Side-chain replacements in a nanobody against an McjB domain

A proline at the junction of a loop and a helix marked the target site, where several hydrophobic side chains of the starting nanobody converged. The target was a microcin J25-processing protein McjB C-terminal domain-containing protein from Cytophagia. All structures, and all judgments of whether binding rose, fell or held, were computed rather than measured.

Target sequence: MKRLTLTQLKNICLSIRESIELNKSKTNLFKEFPQGCCRDASLIVGIILKKMGAIELVYCRRDFDLHYKSHAWLEYNSFIIDITADQFDTTIPNVIVSRTPIMPFHQKQHEEPLTFSIAGMDAIDLLKDMEIIEGALSPKFSS

Starting nanobody: DVQLVESGGGLVQPGGSLRLSCAASESIANINLLAWYRQGPGEQRELVAVILLSGRTLYADSVKGRFTISRDNAKNMVYLLMSNLRPEDTAVYYCNRNGEEPWGQGTQVTVSS

In silico complex, binder last:
């Protein structure tokens, strides 16, 4: 069992976010990233972390009180991992990896083990987008 | 590093009010996320309120409608106005940026009849 450190988690999340930003025009699901991408971004991060040996990844979700909006993120080894929080305010950190919650909306209402079935009807598009996004990552995160 | 020093805590009866102050050693004008946390006896530190660089405020569900966070960049101060206080608000309150070290000594708030 390999436990990823805070530094490793921050580095891979920064790399994933950079890859999405650079390649989003080639994708189906990330064209407006980070807007409306919280589930899909969480899935991509989680799948990559699993490939790096992470286990017990949790998919977390919370509904907002206003306009039926919601947010999703990951928990791993008590870390909150969120690469789309700045969709709500551009002054929010664009990569959050922290055992200390820094946003009140990280108070989850729903959680489930991270599985690819969470992608639902977007599964095929997500697989295609994931190849693009993973292909641009540094090899050091693939080993 | 910016040092943040909390003050203004005390003993108050249920339904009462207190205003906590947080003095920063350096300018807070460009700090993205300033927050108040609290920690009760034997509990983990929990996030209470956040004020963003944009001026937007966010609150834990347990304090919404009762607490107000604000910042005064000219005075390098962060405030927490607490009203309608309850016994469960009893805790040491901390001011912090981004949830990162270092943490201050905090200021004790005790709500008791």
């Amino acid at each position: 069992m390999k436990r990823l450190t805070l530094t490793q988690l921050k580095n891979i999340c920064l790399s994933i976010r950079e890859s999405i930003e650079l390649n989003k025009s080639k994708t189906n699901l990330f064209k407006e990233f980070p807007q409306g991408c919280c589930r899909d971004a969480s899935l991509i991060v989680g799948i990559i972390l699993k490939k790096m040996g992470a286990i017990e990844l949790v998919y977390c979700r919370r509904d907002f009180d206003l306009h039926y909006k919601s947010h999703a993120w990951l928990e791993y080894n008590s870390f909150i991992i969120d690469i789309t929080a700045d969709q709500f305010d551009t002054t929010i950190p664009n990569v959050i990896v922290s055992r200390t919650p820094i946003m009140p909306f990280h108070q989850k209402q729903h959680e489930e083990p991270l599985t690819f079935s969470i992608a639902g009807m977007d599964a095929i598009d997500l697989l295609k987008d994931m190849e693009i996004i993973e292909g641009a990552l540094s090899p050091k995160f693939s080993s | 590093d910016v040092q943040l020093v909390e003050s203004g805590g005390g003993l108050v009866q249920p339904g009462g009010s207190l205003r906590l102050s947080c003095a920063a050693s350096e300018s807070i004008a460009n700090i993205n996320l300033l927050a108040w946390y609290r920690q009760g006896p034997g509990e983990q530190r929990e996030l209470v309120a956040v004020i963003l660089l944009s001026g937007r405020t966010l609150y834990a569900d347990s304090v919404k409608g009762r607490f107000t966070i604000s910042r005064d960049n000219a005075k390098n101060m962060v405030y927490l106005l607490m009203s309608n206080l309850r016994p469960e608000d009893t805790a040491v309150y901390y001011c912090n940026r981004n949830g990162e070290e270092p943490w201050g000594q905090g200021t004790q708030v005790t709500v008791s009849s």

Residues were numbered sequentially along each chain, without an antibody numbering scheme. Each trial altered the incumbent, the best nanobody so far.

Trial 1 combined L33D, L52F and S54N. In CDR1, L33 had rested on target I102; in CDR2, L52 had lain against target D89 and I92, and S54 had hydrogen-bonded to D89. Owing to these replacements, the complex was predicted to weaken greatly. No reliable pose emerged. Burying a charge or crowding position 52 could have been responsible.

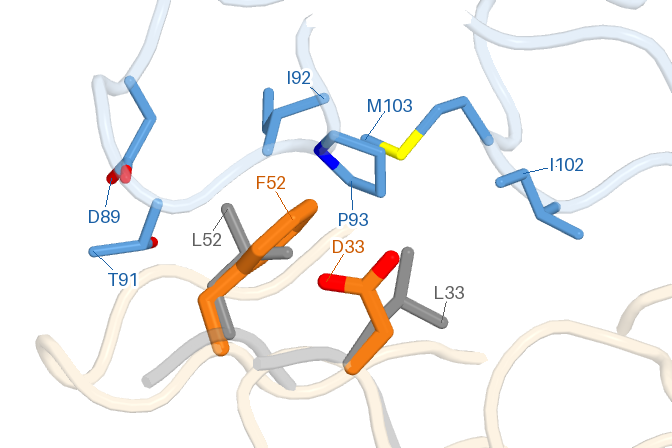
L52F and L33D overlaid on the earlier pose, with old side chains gray, new ones orange and target residues, including D89, I92 and I102, blue. These views use one predicted model apiece and draw its polar contacts as dashes; the discussion ignores those that don't recur across predictions.

Trial 2 made L58Y in CDR2, where leucine had contacted target M103 and P104. Relative to the incumbent, it made the predicted interaction weaker. Tyrosine kept both partners, and binder N32 settled against target T91, so the contacts did not explain the loss.

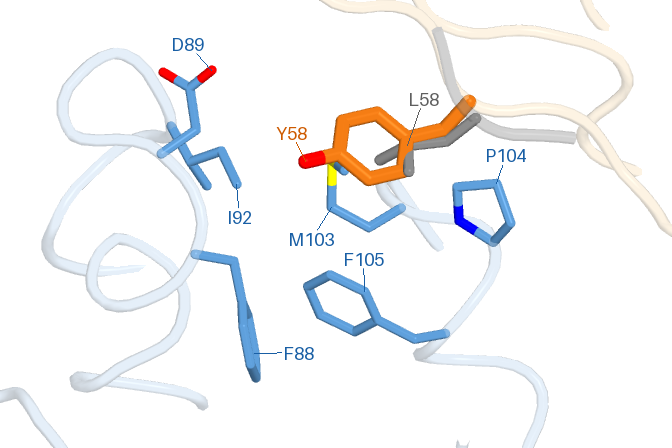
L58Y beside target M103 and P104.

Trial 3 joined S54T, R56F and L58G. S54 had hydrogen-bonded to target D89, R56 had bound the target's F88 backbone and formed a salt bridge with D89, and L58 had covered target M103 and P104. The computed effect was unfavorable. Threonine bonded to target T91 instead, phenylalanine lay against D89 and I92, and glycine only grazed P104. Lost polar bonds and reduced hydrophobic cover were both plausible causes.

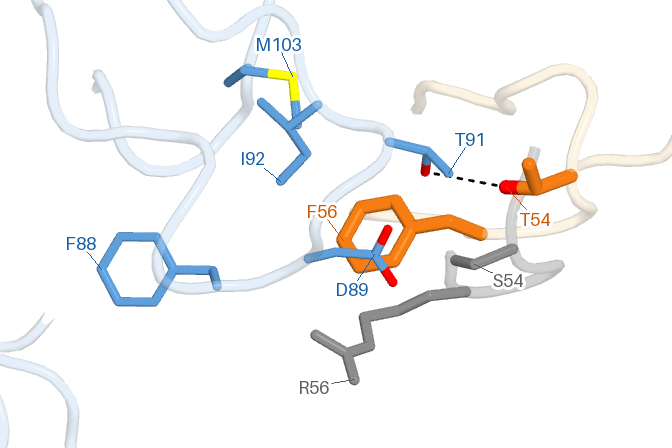
R56F and S54T near target F88, D89, T91 and I92.

Trial 4 introduced L52D alone, at the leucine adjoining target D89 and I92. Owing to this replacement, the modelled complex weakened sharply. The nanobody could not be placed reliably. A carboxylate probably suited neither the like charge of D89 nor the nonpolar side chain of I92.

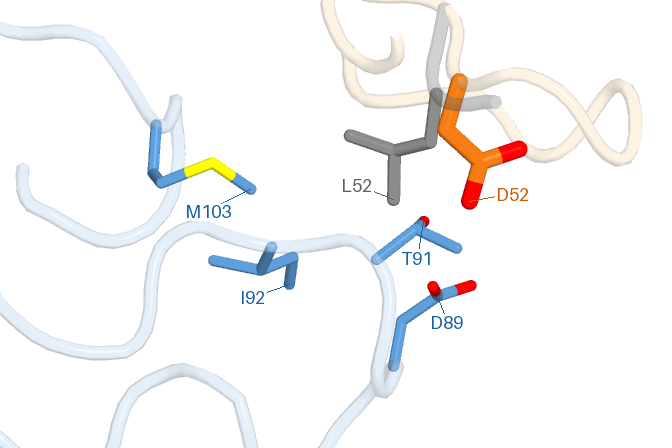
L52D overlaid on the earlier pose, near target D89 and I92.

Trial 5 comprised V50I, L52I and L53E in CDR2. On the target, V50 had touched P104, L52 had touched D89 and I92, and L53 had touched T91. Against the incumbent, the predicted interaction was much weaker. With no dependable pose, the cause remained open, although added acid near D89 or poorly fitting isoleucines may have contributed.

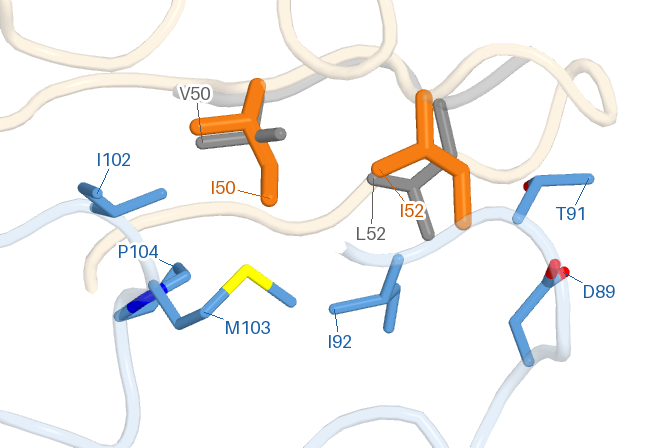
L52I and V50I with target D89, I92 and P104.

Trial 6 made L52V, shortening the side chain that lay against target D89 and I92. The predicted effect was favorable, and this variant became the incumbent. Valine only brushed target D89, T91 and I92, while binder N32 lost its hydrogen bond to the T91 backbone and binder R56 its salt bridge. These losses did not explain the gain, though the smaller residue may have relieved crowding.

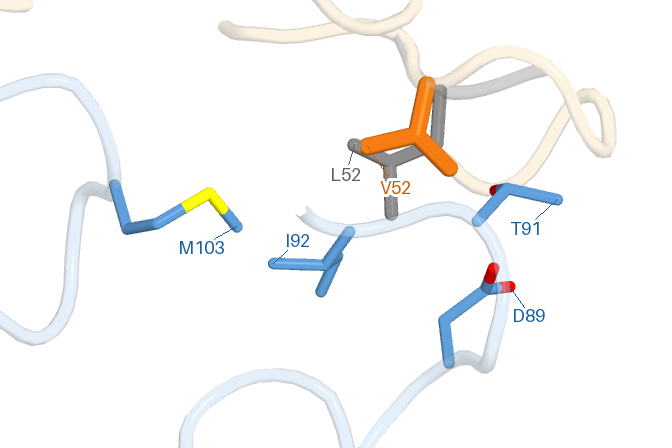
L52V beside target D89, T91 and I92.

Trial 7 combined N32Q, V50L and L53F. N32 had grazed target T91, V50 had met target P104, and L53 had rested on T91. With these replacements, the complex was predicted to weaken. Glutamine bonded to the T91 backbone and reached target P93, leucine added target M103, and phenylalanine retained T91. The added contacts left the decline unexplained, unless the larger side chains fitted with strain.

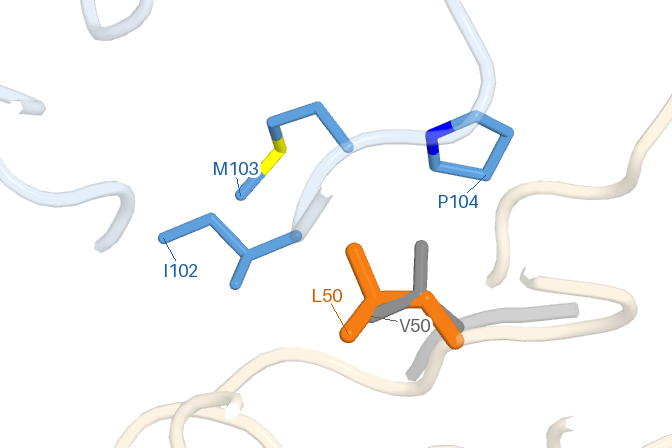
V50L near target I102, M103 and P104.

Trial 8 made N32L, L58I and Y59R. N32 had lightly touched target T91, while L58 had pressed against target P104 and Y59 had skimmed it. The modelled interaction was weaker than the incumbent's. Isoleucine contacted target P104 and F105, and the other new residues remained peripheral. No clear cause appeared in the contacts.

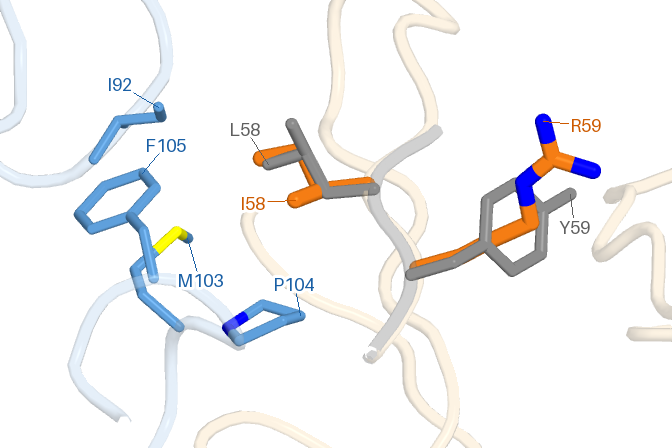
L58I and Y59R near target P104 and F105.

Trial 9 applied L58Y again, now alongside V52, replacing a leucine that had rested on target P104. The replacement had essentially no effect on predicted binding, and the incumbent stayed. Tyrosine spanned target I92, M103, P104 and F105, and the binder's N32 hydrogen bond and R56 salt bridge returned. The contrast with trial 2 suggested that valine at binder position 52 left more room for a ring near I92.

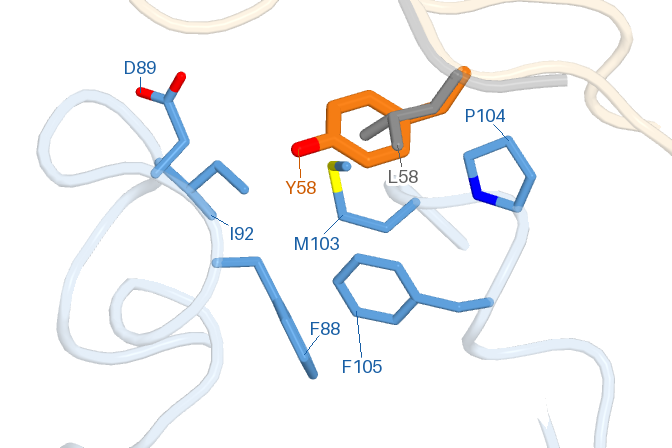
L58Y with target I92, M103, P104 and F105.

Trial 10 introduced S54H, where serine had hydrogen-bonded to target D89 and, through its backbone, to target T91. Owing to this replacement, the computed complex weakened greatly. Histidine still lay against T91 but made neither bond, suggesting that this spot suited a small hydroxyl side chain in a particular geometry.

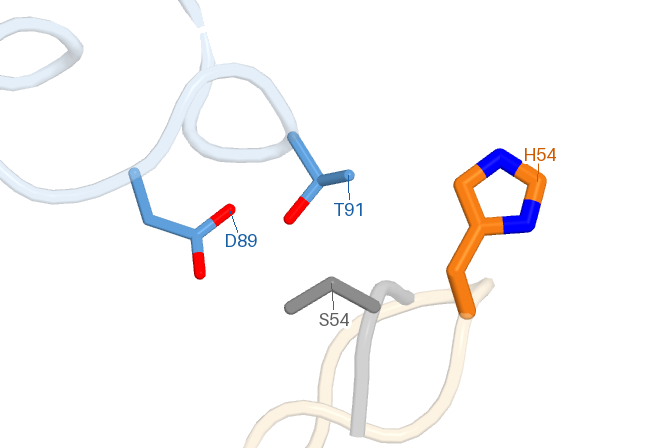
S54H beside target D89 and T91.

Trial 11 joined N32D, V52L and L58Y. On the target, N32 had grazed T91, V52 had brushed D89, T91 and I92, and L58 had contacted P104. Relative to the incumbent, the predicted interaction became far weaker. Leucine pressed against D89 and I92, tyrosine met M103 and P104, and aspartate stayed marginal. Binder S54 gained a bond to T91, while binder L33 lost target M103. As in trial 2, tyrosine missed I92 with L52 present, consistent with competition for space, although the new charge could also have mattered.

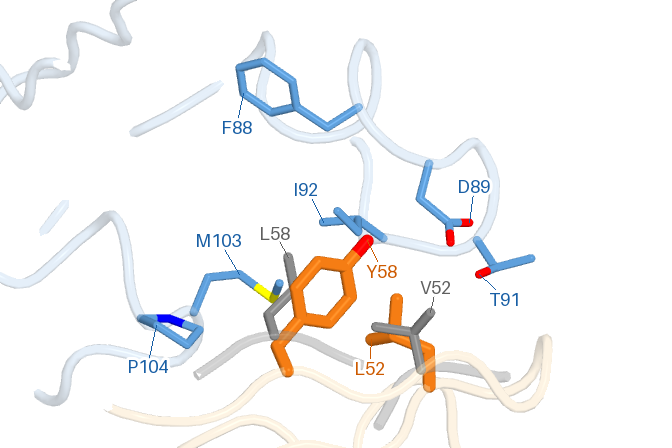
L58Y and V52L near target D89, I92, M103 and P104.

Trial 12 comprised L33F, R56Y and L58W. L33 had nestled among target P93, I102 and M103, R56 had engaged target F88 and D89, and L58 had touched target P104. The computed effect was strongly unfavorable. No trustworthy pose was obtained; together, the aromatic rings may have exceeded the available space.

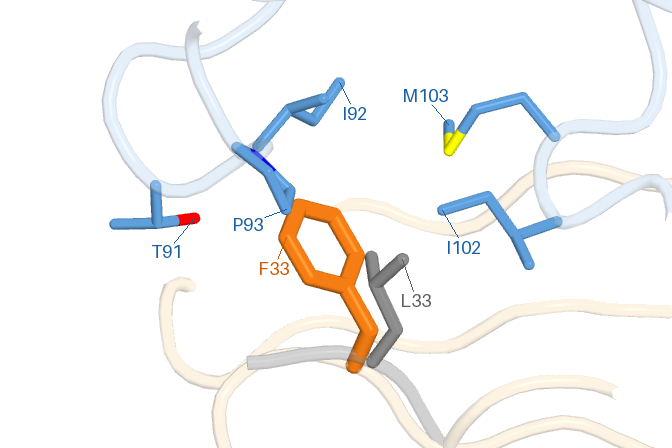
L33F overlaid on the earlier pose, near target P93, I102 and M103.

Trial 13 combined S54P, L58N and G99N. S54 had bonded to target D89 and T91, L58 had met target P104, and G99 in CDR3 had skimmed target T100 and I102. With these replacements, the complex was expected to weaken severely. Its pose was uncertain. Proline lacks serine's hydroxyl and backbone amide hydrogen, which offered one explanation, but either asparagine could have contributed.

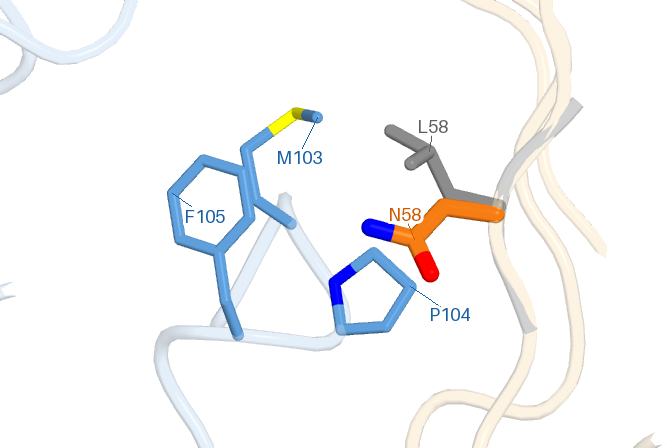
L58N overlaid on the earlier pose, near target M103, P104 and F105.

Trial 14 made N30S, N32A and L58F. N30 had lacked a steady partner, N32 had grazed target T91, and L58 had rested on target P104. Relative to the incumbent, the predicted interaction was stronger, and all three replacements were carried forward. S30 remained unengaged, alanine settled on target P93, phenylalanine spanned target I92, M103 and P104, and binder V52 closed onto target D89. Broader nonpolar contact probably helped, although no single replacement could be credited.

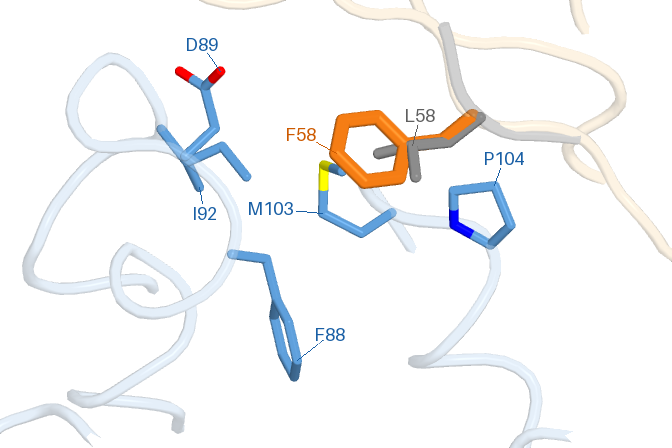
L58F beside target I92, M103 and P104.

Trial 15 joined A32S, V52L and R56K. A32 had contacted target P93, V52 and R56 had lain against target D89, and R56 had bonded to the target's F88 backbone. The predicted effect was highly unfavorable. Serine only brushed T91 and P93, and lysine kept the F88 bond but left D89. Leucine contacted D89 and I92 while binder F58 lost I92, again suggesting competition between positions 52 and 58, though the other losses may have contributed.

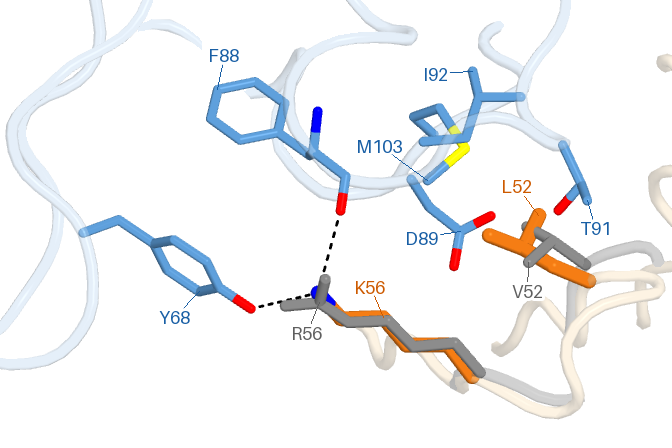
V52L and R56K near target F88, D89 and I92.

The best design overall came from trial 14 and carried N30S, N32A, L52V and L58F. It was predicted to bind better than the starting nanobody, with a confidently modelled interface.

Final nanobody: DVQLVESGGGLVQPGGSLRLSCAASESIASIALLAWYRQGPGEQRELVAVIVLSGRTFYADSVKGRFTISRDNAKNMVYLLMSNLRPEDTAVYYCNRNGEEPWGQGTQVTVSS

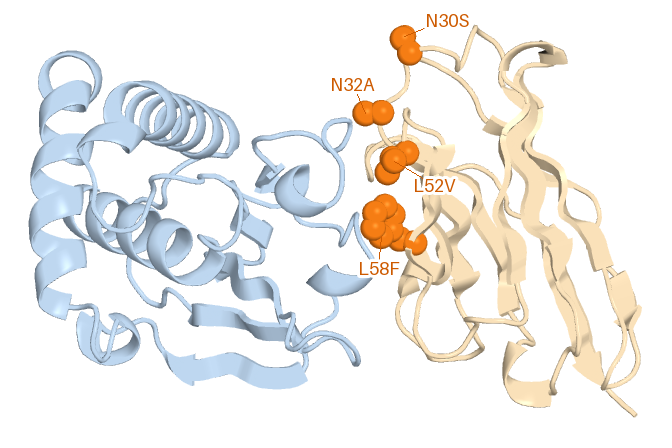
The final complex, with the target pale blue, the binder pale orange and side chains differing from the start as orange spheres.

The predictions favored hydrophobic cover over target I92, P93 and I102 to P104, supplied by binder A32, L33, L47, V50 and F58. At binder position 52, valine was preferred to leucine, apparently leaving room for a ring at 58; alanine at 32 and phenylalanine at 58 were supported only as part of a group. Around target F88, D89 and T91, the favored arrangement had a small hydrogen-bonding serine at binder position 54, flanked by L53 and by R56 reaching the F88 backbone. Binder Y37, G99 and W103 held target T100, Y37 also bonded to the P101 backbone, and binder D61 paired with target R62, although the framework contacts were never varied.

The predictions most directly disfavored aspartate at binder position 52, histidine at 54, and tyrosine at 58 alongside L52. Combined replacements also argued, less specifically, against adding acidic residues or several bulky side chains to the interface. Overall, they favored compact nonpolar packing with the serine's hydrogen bonds intact, and extra contacts alone did not ensure stronger predicted binding.